The target is acidic phospholipase A2 PA4-like isoform X2, from Aculeata: MTSVLLYNQAPGGGLIYPGTKWCGPGNVASSYNDLGQHSVEDACCREHDHCSTTIAPQQCIHGICNNSPFTRSHCDCDAKFRRCLQNLNTEVANTLGALFFNVIQVICFKERRPCSQWQRNGYAEAVSDRLCSQYKFRPSDKYVPMMPLSMNK

The starting design is an 88-residue minibinder: RERERKERRERKEARLARLLVLREYLAGLLEYMRRKKRKMPRGGGDDDDDDDDDDFEDQIDRLEEDLEKLDRAIDEEEEKLERIEREQ

This is the structural model for those sequences.
């Protein structure tokens, strides 16, 4: 029997994957230690939500602007999240990984490699940290589950 | 064999349940993205040539296409379950 008390939670629940508190835009956790039913998978999402290098919606930093409604994370955070899910190799972890990286195809950012080479070699337009440490957006790498040990068929 | 048939049915029921959970999530995400698009200021916050501005519209389009693919996958899984039930 669905309680009337749950009715006022509707919008956030649709964006957070069922059985988790941290998997999706933002979170519905009451504290850092609050994990959903899928607690080990949810912990991977929690770690990703605490990525220290992000660009919020409408924020511009290091030469790029995030015009999406979603916070974008440094590609290293996405890689850690992908690996976290791969190491769990549960059905839920692989569903979350495929959802995040293959279905939604989230965008991450990382440093421009040619920019750092140009700056260090005395390129003439190296007049600010924007040229030396500029970012670029790219699609995050796709998710590929680990081979299950019991999949002989 | 009755055991094999039962195991096949259970696997497909589990897959169908997962597809339905995913469908609910994607539908909610799509609605969220559509609301955000309606609330975005015209002319945006884009003061420069911004390579990521078209990504949001493209993400909505891809999500719509993926939801259609997911609905077909759900229909196919339901058909497979129907066939298994007819095998006795």
């Amino acid at each position: 029997m669905t309680s009337v008390l749950l009715y006022n939670q509707a919008p956030g629940g649709g964006l957070i994957y069922p059985g988790t508190k941290w998997c999706g835009p933002g979170n519905v956790a009451s504290s850092y230690n609050d994990l959903g039913q899928h607690s080990v998978e949810d912990a991977c999402c929690r770690e990703h939500d605490h990525c220290s290098t992000t660009i919020a919606p409408q924020q511009c930093i290091h030469g790029i602007c995030n015009n999406s409604p979603f916070t974008r994370s440094h590609c290293d955070c996405d890689a850690k999240f992908r690996r976290c899910l791969q190491n769990l190799n549960t059905e839920v972890a692989n569903t979350l990984g495929a959802l995040f990286f293959n279905v939604i195809q989230v965008i991450c950012f990382k440093e421009r490699r040619p920019c750092s080479q140009w700056q260090r070699n005395g390129y003439a337009e190296a007049v600010s940290d924007r040229l030396c440490s500029q970012y670029k957006f790219r699609p995050s790498d796709k998710y590929v589950p680990m081979m299950p040990l019991s999949m002989n068929k | 064999r009755e055991r094999e048939r039962k195991e096949r049915r259970e696997r497909k029921e589990a897959r169908l349940a997962r597809l339905l959970v995913l469908r609910e999530y994607l539908a909610g995400l799509l609605e969220y993205m559509r609301r955000k698009k309606r609330k975005m200021p015209r002319g945006g916050g884009d003061d420069d040539d911004d390579d990521d501005d078209d990504d949001f519209e493209d993400q909505i389009d891809r999500l719509e296409e993926d939801l259609e693919k997911l609905d077909r996958a759900i229909d196919e899984e339901e058909e497979k379950l129907e066939r298994i039930e007819r095998e006795q």

The site is a largely hydrophobic surface formed by a target helix, which carries Glu91, Thr95, Leu99, Val103 and Ile104, and by nearby loops, which supply Leu15 through Pro18, Pro69, Phe70, Arg72 and Gln105. The binder's first helix lies across it, with Arg18 at one end of the contact, Tyr25 in the middle, and Tyr32 and Lys36 toward the other end. Its second helix contributes Asp55, Phe56, Arg62 and Asp66. All structures and binding effects here are computed, and only experiments could confirm them. Each mutant is made from, and compared with, the best design so far, called the parent sequence.

The first mutant combines M33L and F56L and is predicted to be neutral. Leu33 rests on target Phe70 as the methionine does, while position 56 trades target Pro69 for Phe70. The binder shifts, gaining a hydrogen bond from its Arg62 to the backbone of target Val103 but separating its Leu22 from target Leu99. Gains and losses may cancel, and neither edit is kept.

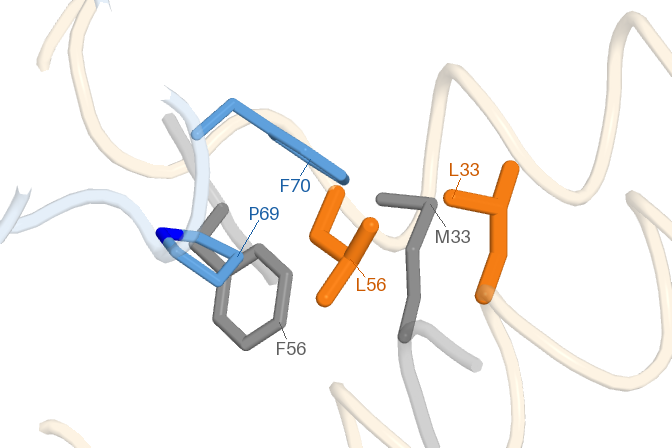
M33L and F56L beside target Pro69 and Phe70, with old side chains in gray, new ones in orange and target residues in blue. In every panel, a dashed line is a polar contact in that particular model; the text counts only contacts that most of the models share.

With R15H, predicted binding is unchanged. Neither arginine nor histidine makes a lasting contact from this first-helix position in these structures, which may explain the indifference even though the binder moves. The parent sequence keeps Arg15.

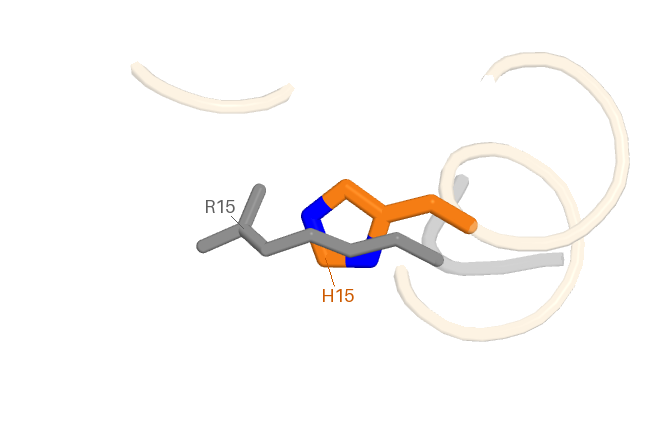
R15H, with no target residue near enough to be drawn.

D55K, a charge reversal in the second helix, is predicted to be neutral. Asp55 forms a salt bridge with target Arg72, whereas Lys55 finds no stable partner. The bridge apparently adds little, as is common when charged groups can interact with water instead. The edit is not adopted.

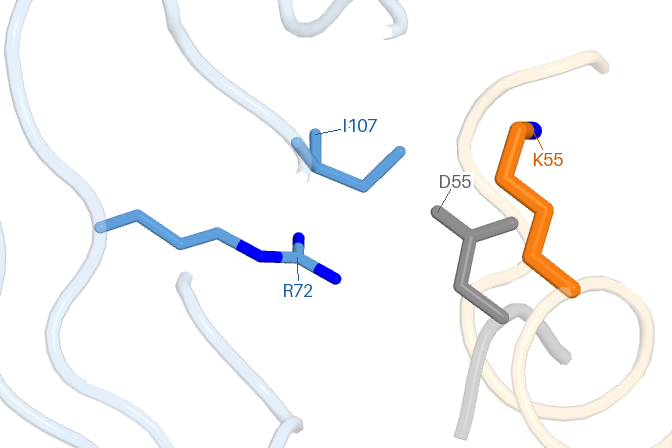
D55K with target Arg72 and Ile107.

The first-helix pair R18H and G28A is predicted to stabilize the complex. Arg18 forms a salt bridge with target Glu91; His18 gives that up but still lies against Glu91, and both touches and hydrogen bonds to target Thr95. Ala28, like the glycine, only grazes target Leu15, though alanine generally favors a helix more. As the binder resettles, its Leu22 moves from target Leu99 to Thr95, and its Met40 and Gln59 reach target Pro69 and Ile104, respectively. Either edit could be responsible, and both enter the new parent sequence.

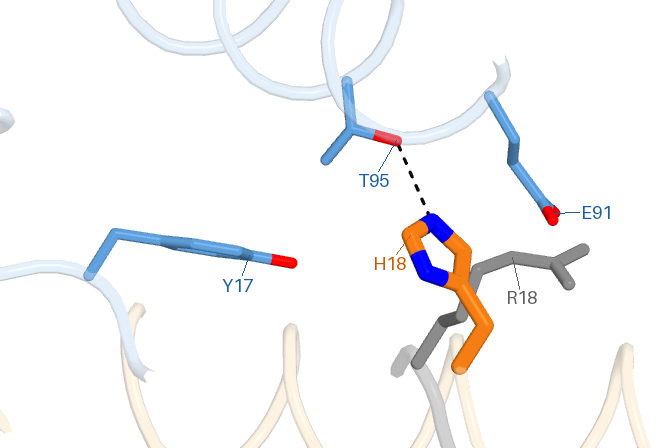
R18H with target Tyr17, Glu91 and Thr95.

R62A reduces predicted binding. In the parent sequence, Arg62 extends from the second helix to lie along target Gln105, hydrogen bonding to that residue and to the backbone of target Ile104. Alanine has neither the reach nor the side-chain donors to do this, and binder Gln59 also loses touch with Ile104. Arg62 stays.

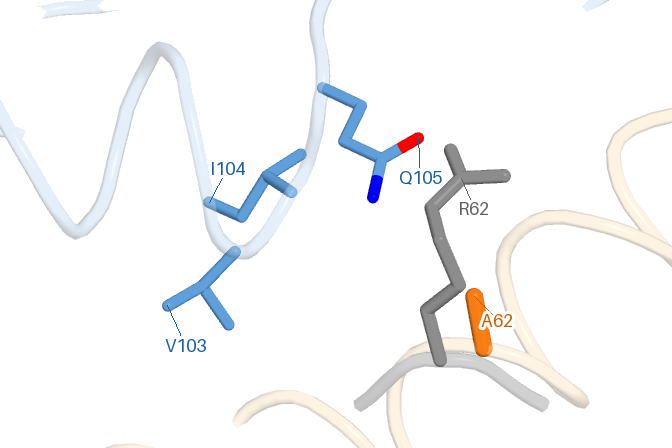
R62A with target Val103, Ile104 and Gln105.

H18Y is predicted to be strongly deleterious and is discarded. The mutant cannot be placed reliably on the target, so there are no new contacts to inspect. One possibility is that the larger tyrosine ring cannot reproduce histidine's fit against target Glu91 and its hydrogen bond to Thr95.

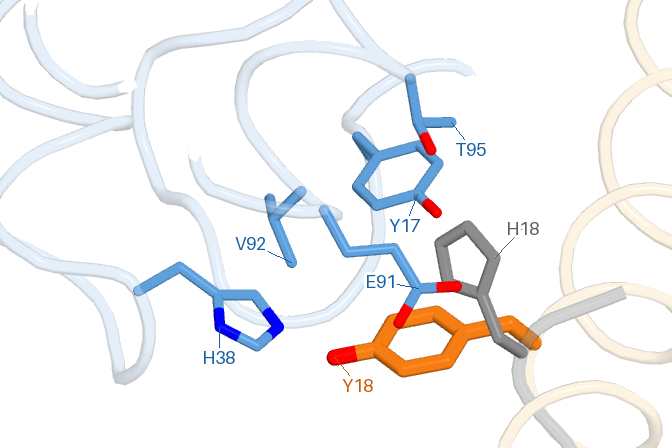
H18Y, overlaid on the pose of the parent sequence, with target Tyr17, Glu91, Val92 and Thr95.

R62V is predicted to destabilize the complex. Valine preserves contact with target Gln105, but the arginine's hydrogen bonds disappear and binder Gln59 again leaves target Ile104. Taken with the alanine mutant, this suggests that nonpolar contact alone is not enough here and that a long hydrogen-bond donor suits the position. The parent sequence stands.

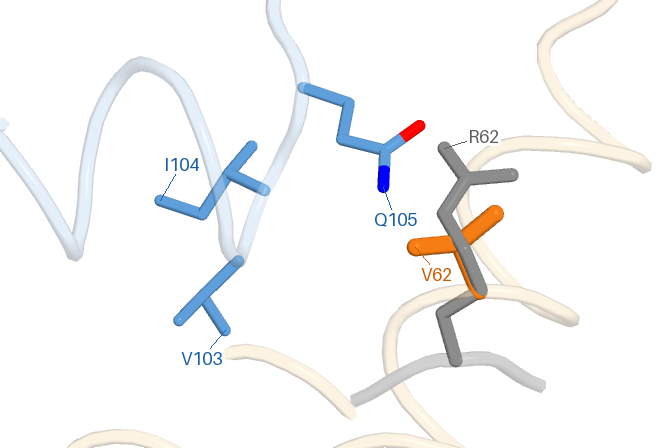
R62V beside target Val103, Ile104 and Gln105.

When V21F and Y25F are made together, predicted binding is reduced. Phe21 adds target Tyr17 to valine's contact with Pro18. Phe25 remains among target Leu15, Tyr17 and Leu99, but without a hydroxyl it cannot hydrogen bond to the Leu15 backbone. The binder also shifts, breaking the bond between its His18 and target Thr95. The lost hydrogen bonds may outweigh the added packing, but the effects of the two edits cannot be separated, and both are dropped.

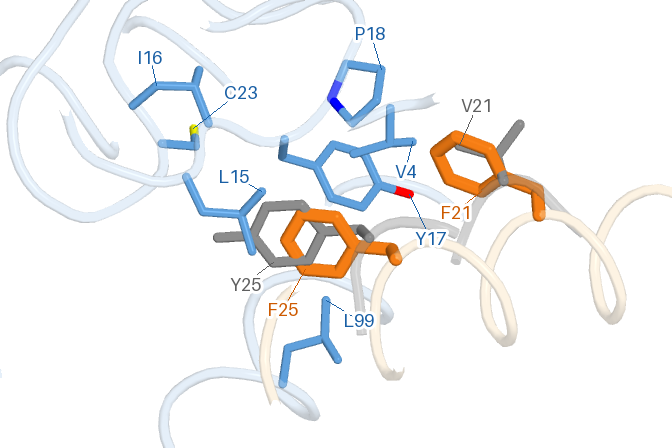
V21F and Y25F among target residues including Val4, Leu15, Tyr17, Pro18 and Leu99.

Y25A is predicted to destabilize the complex severely, leaving no dependable binding arrangement. Tyr25 normally nestles among target Leu15, Ile16, Tyr17 and Leu99 while hydrogen bonding to the Leu15 backbone. Alanine removes both ring and hydroxyl, probably taking away an anchor that spans the target's loop and helix. Tyr25 is retained.

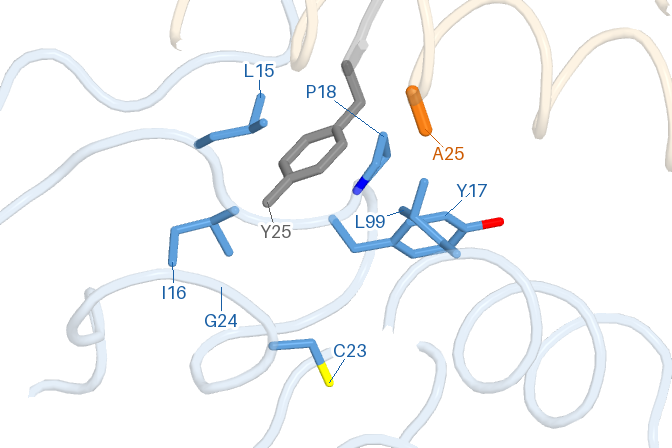
Y25A with target Leu15 through Pro18, Cys23, Gly24 and Leu99.

K36M leaves predicted binding unchanged. Late in the first helix, methionine leans on target Pro69 just as lysine does. The contact probably depends on the hydrocarbon portion that both side chains offer, with little role for the charge. The edit is not carried forward.

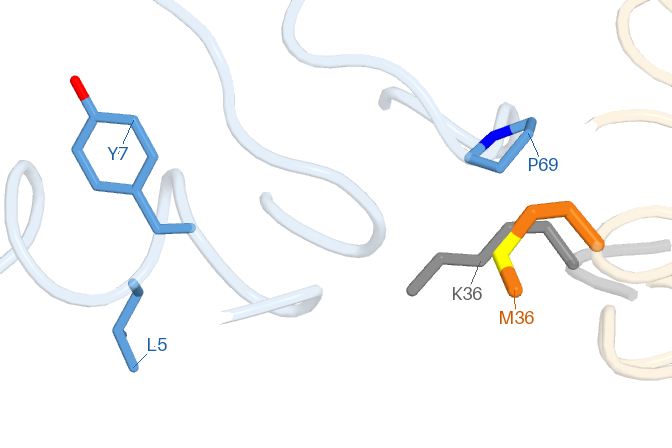
K36M with target Leu5, Tyr7 and Pro69.

With Y32T, predicted binding is greatly reduced. The Tyr32 ring lies against target Leu15 and Phe70, whereas the short threonine only brushes Leu15, and binder Tyr25 loses its contact with target Ile16 as well. Lost hydrophobic packing is the likely cause, perhaps compounded by threonine's low preference for helices. The mutant is set aside.

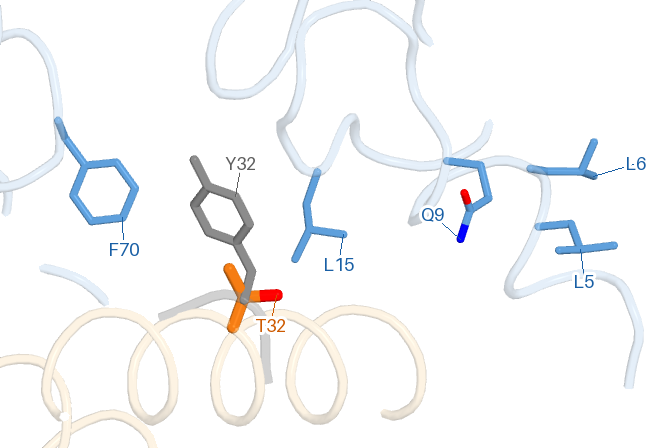
Y32T with target Leu5, Leu6, Gln9, Leu15 and Phe70.

Y32E is predicted to be deleterious. Glutamate also makes only glancing contact with target Leu15, and it brings a charge to a nonpolar patch. Binder Lys36 now reaches target Phe70, which might be why the penalty is smaller than with threonine. Both results suggest that the patch favors a broad ring, and the parent sequence is unaltered.

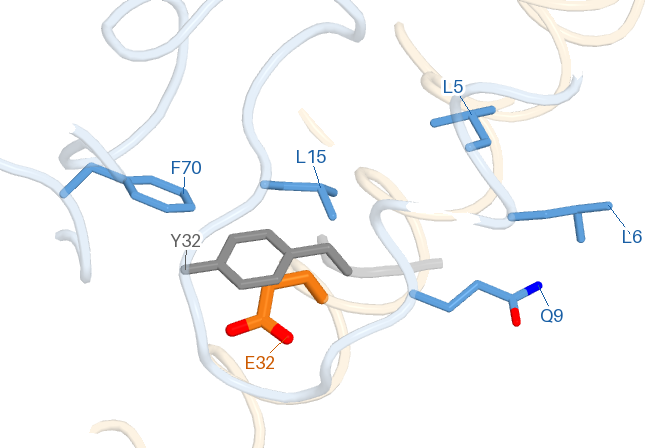
Y32E beside target Leu5, Leu6, Gln9, Leu15 and Phe70.

L26K, in the middle of the first helix, is predicted to be highly deleterious, and no trustworthy bound structure emerges. Leu26 only skims target Leu99 in the parent sequence, so its contacts do not explain so large an effect. Lysine may be costly because it puts a charge next to the hydrophobic face of the target helix. Leu26 remains.

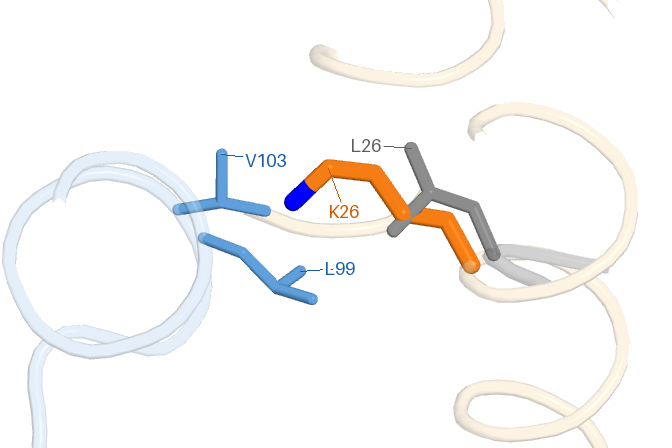
L26K, overlaid on the pose of the parent sequence, with target Leu99 and Val103.

D49E is predicted to be neutral. The position lies in the loop between the binder's helices, and neither acidic side chain engages the target consistently. Binder Asp52 gains a hydrogen bond to the backbone of target Asn67, without a clear predicted benefit, so the edit is left behind.

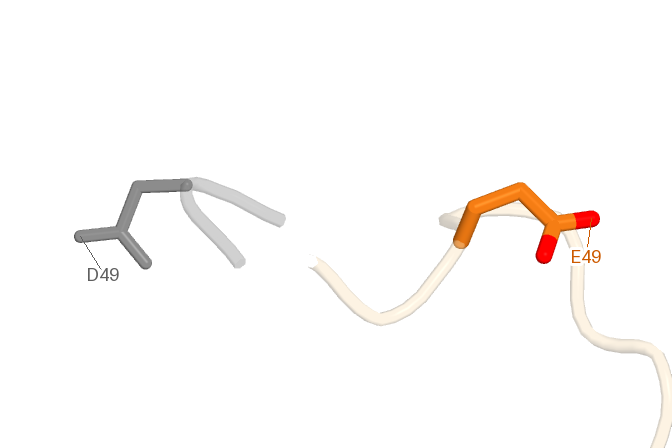
D49E, with the old binder overlaid on the new pose and no target residue near enough to be drawn.

The mutant carrying Y25N and D66G has reduced predicted binding. Asn25 touches target Pro18 but lacks the tyrosine's broad packing and backbone hydrogen bond, while Gly66 gives up the aspartate's contact with target Val103. In the shifted complex, binder His18 parts from target Thr95, and binder Leu29 from target Ile104. Either edit may contribute, and the contacts do not make clear why the pair costs less than Y25A alone. Neither is kept.

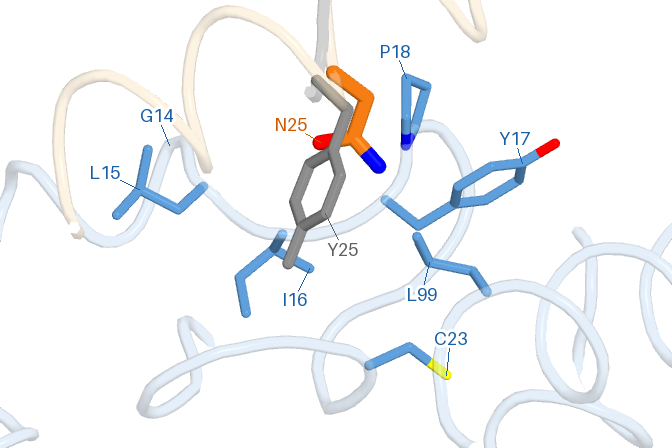
Y25N with target Gly14 through Pro18, Cys23 and Leu99.

Y32W is predicted to be strongly beneficial. Tryptophan has the same partners as tyrosine, target Leu15 and Phe70, but its larger ring system plausibly covers them more fully. The binder also repositions: its Met33 meets target Ile104, its Gln59 meets target Phe70, and its Asp52 hydrogen bonds to the backbone of target Asn67. These gains appear to outweigh the loss of binder Leu29's contact with Ile104 and of binder Arg62's hydrogen bond to target Gln105. This mutant becomes the parent sequence.

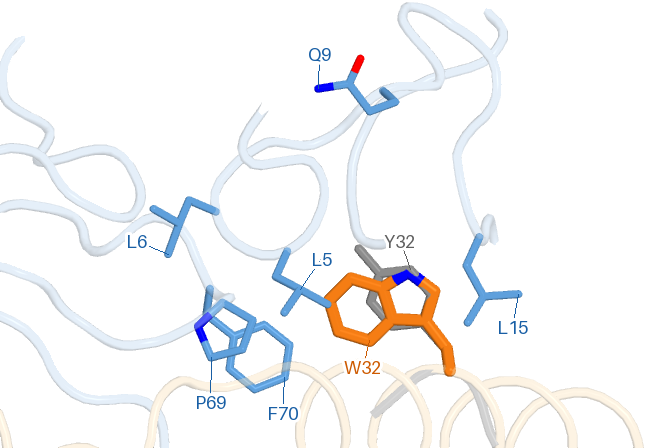
Y32W with target Leu5, Leu6, Gln9, Leu15, Pro69 and Phe70.

Combining L29F with W32Y sharply reduces predicted binding. Where Leu29 touches target Leu15, Phe29 reaches target Pro25, Phe70 and Ile104, and Tyr32 keeps the tryptophan's partners. Although some contacts form elsewhere, binder Met33 and Gln59 lose target Ile104 and Phe70, respectively, and a salt bridge that the parent sequence now makes between its Arg15 and target Glu91 breaks. Undoing Y32W could by itself explain the drop, so the effect of Phe29 is uncertain. Both edits are rejected.

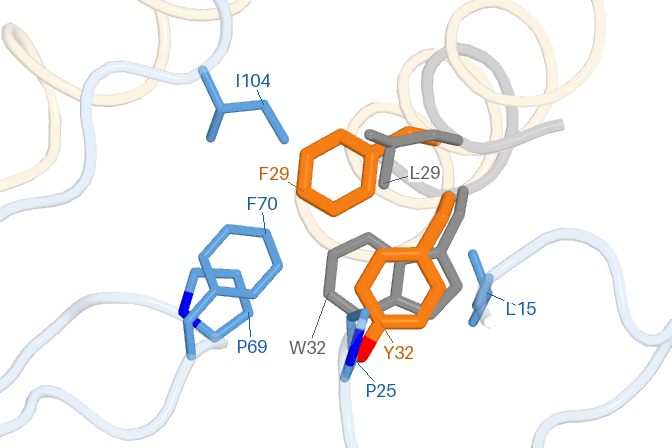
L29F and W32Y with target Leu15, Pro25, Pro69, Phe70 and Ile104.

H18Y, now made alongside Trp32, is again predicted to destabilize the complex greatly. His18 still sits against target Glu91 and hydrogen bonds to Thr95, while the tyrosine mutant has no reliable placement. The gain at binder position 32 apparently cannot offset a poor fit at this end of the site, and His18 stays.

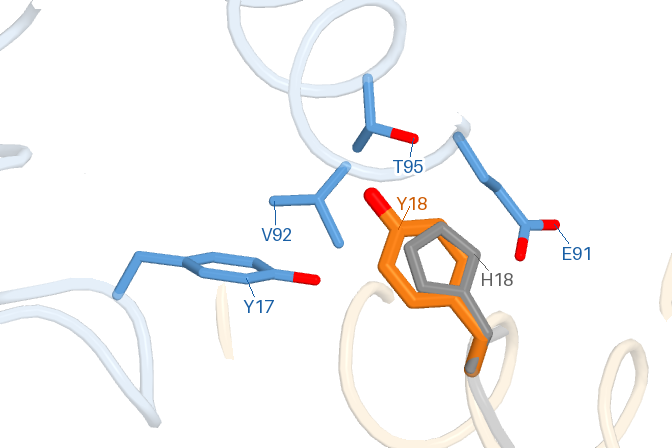
H18Y, overlaid on the pose of the Trp32 parent sequence, with target Tyr17, Glu91, Val92 and Thr95.

The best design overall carries R18H, G28A and Y32W, with a confidently modelled interface and predicted binding much improved over the start: RERERKERRERKEARLAHLLVLREYLAALLEWMRRKKRKMPRGGGDDDDDDDDDDFEDQIDRLEEDLEKLDRAIDEEEEKLERIEREQ

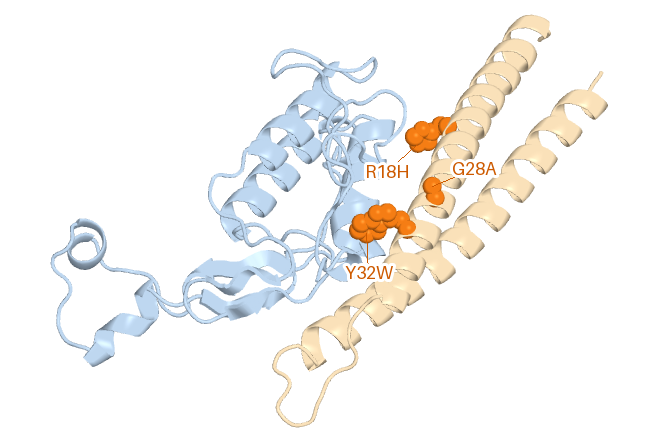
The final complex, with the target in pale blue, the binder in pale orange and side chains that differ from the start as orange spheres.

Against this target, the predictions favor a first helix with two aromatic anchors. Binder position 32 does best with tryptophan over target Leu15 and Phe70, and position 25 with tyrosine, which offers both a ring for the surface around target Tyr17 and Leu99 and a hydroxyl for the Leu15 backbone. Polar contacts complement them: histidine at binder position 18, introduced together with Ala28, reaches target Thr95, and arginine at position 62 donates hydrogen bonds to the target backbone at Val103 and Ile104.

The predictions argue against small or acidic side chains at binder position 32, removal of the ring at 25, lysine in place of leucine at 26, tyrosine at 18, and short nonpolar residues at 62. Positions 15, 36, 49 and 55, and the pair 33 and 56, tolerate the edits tried, though only in the backgrounds tested. Overall, the favored binder covers the target's hydrophobic patches with well-fitted rings, keeps charge away from them, and preserves the hydrogen bonds around them.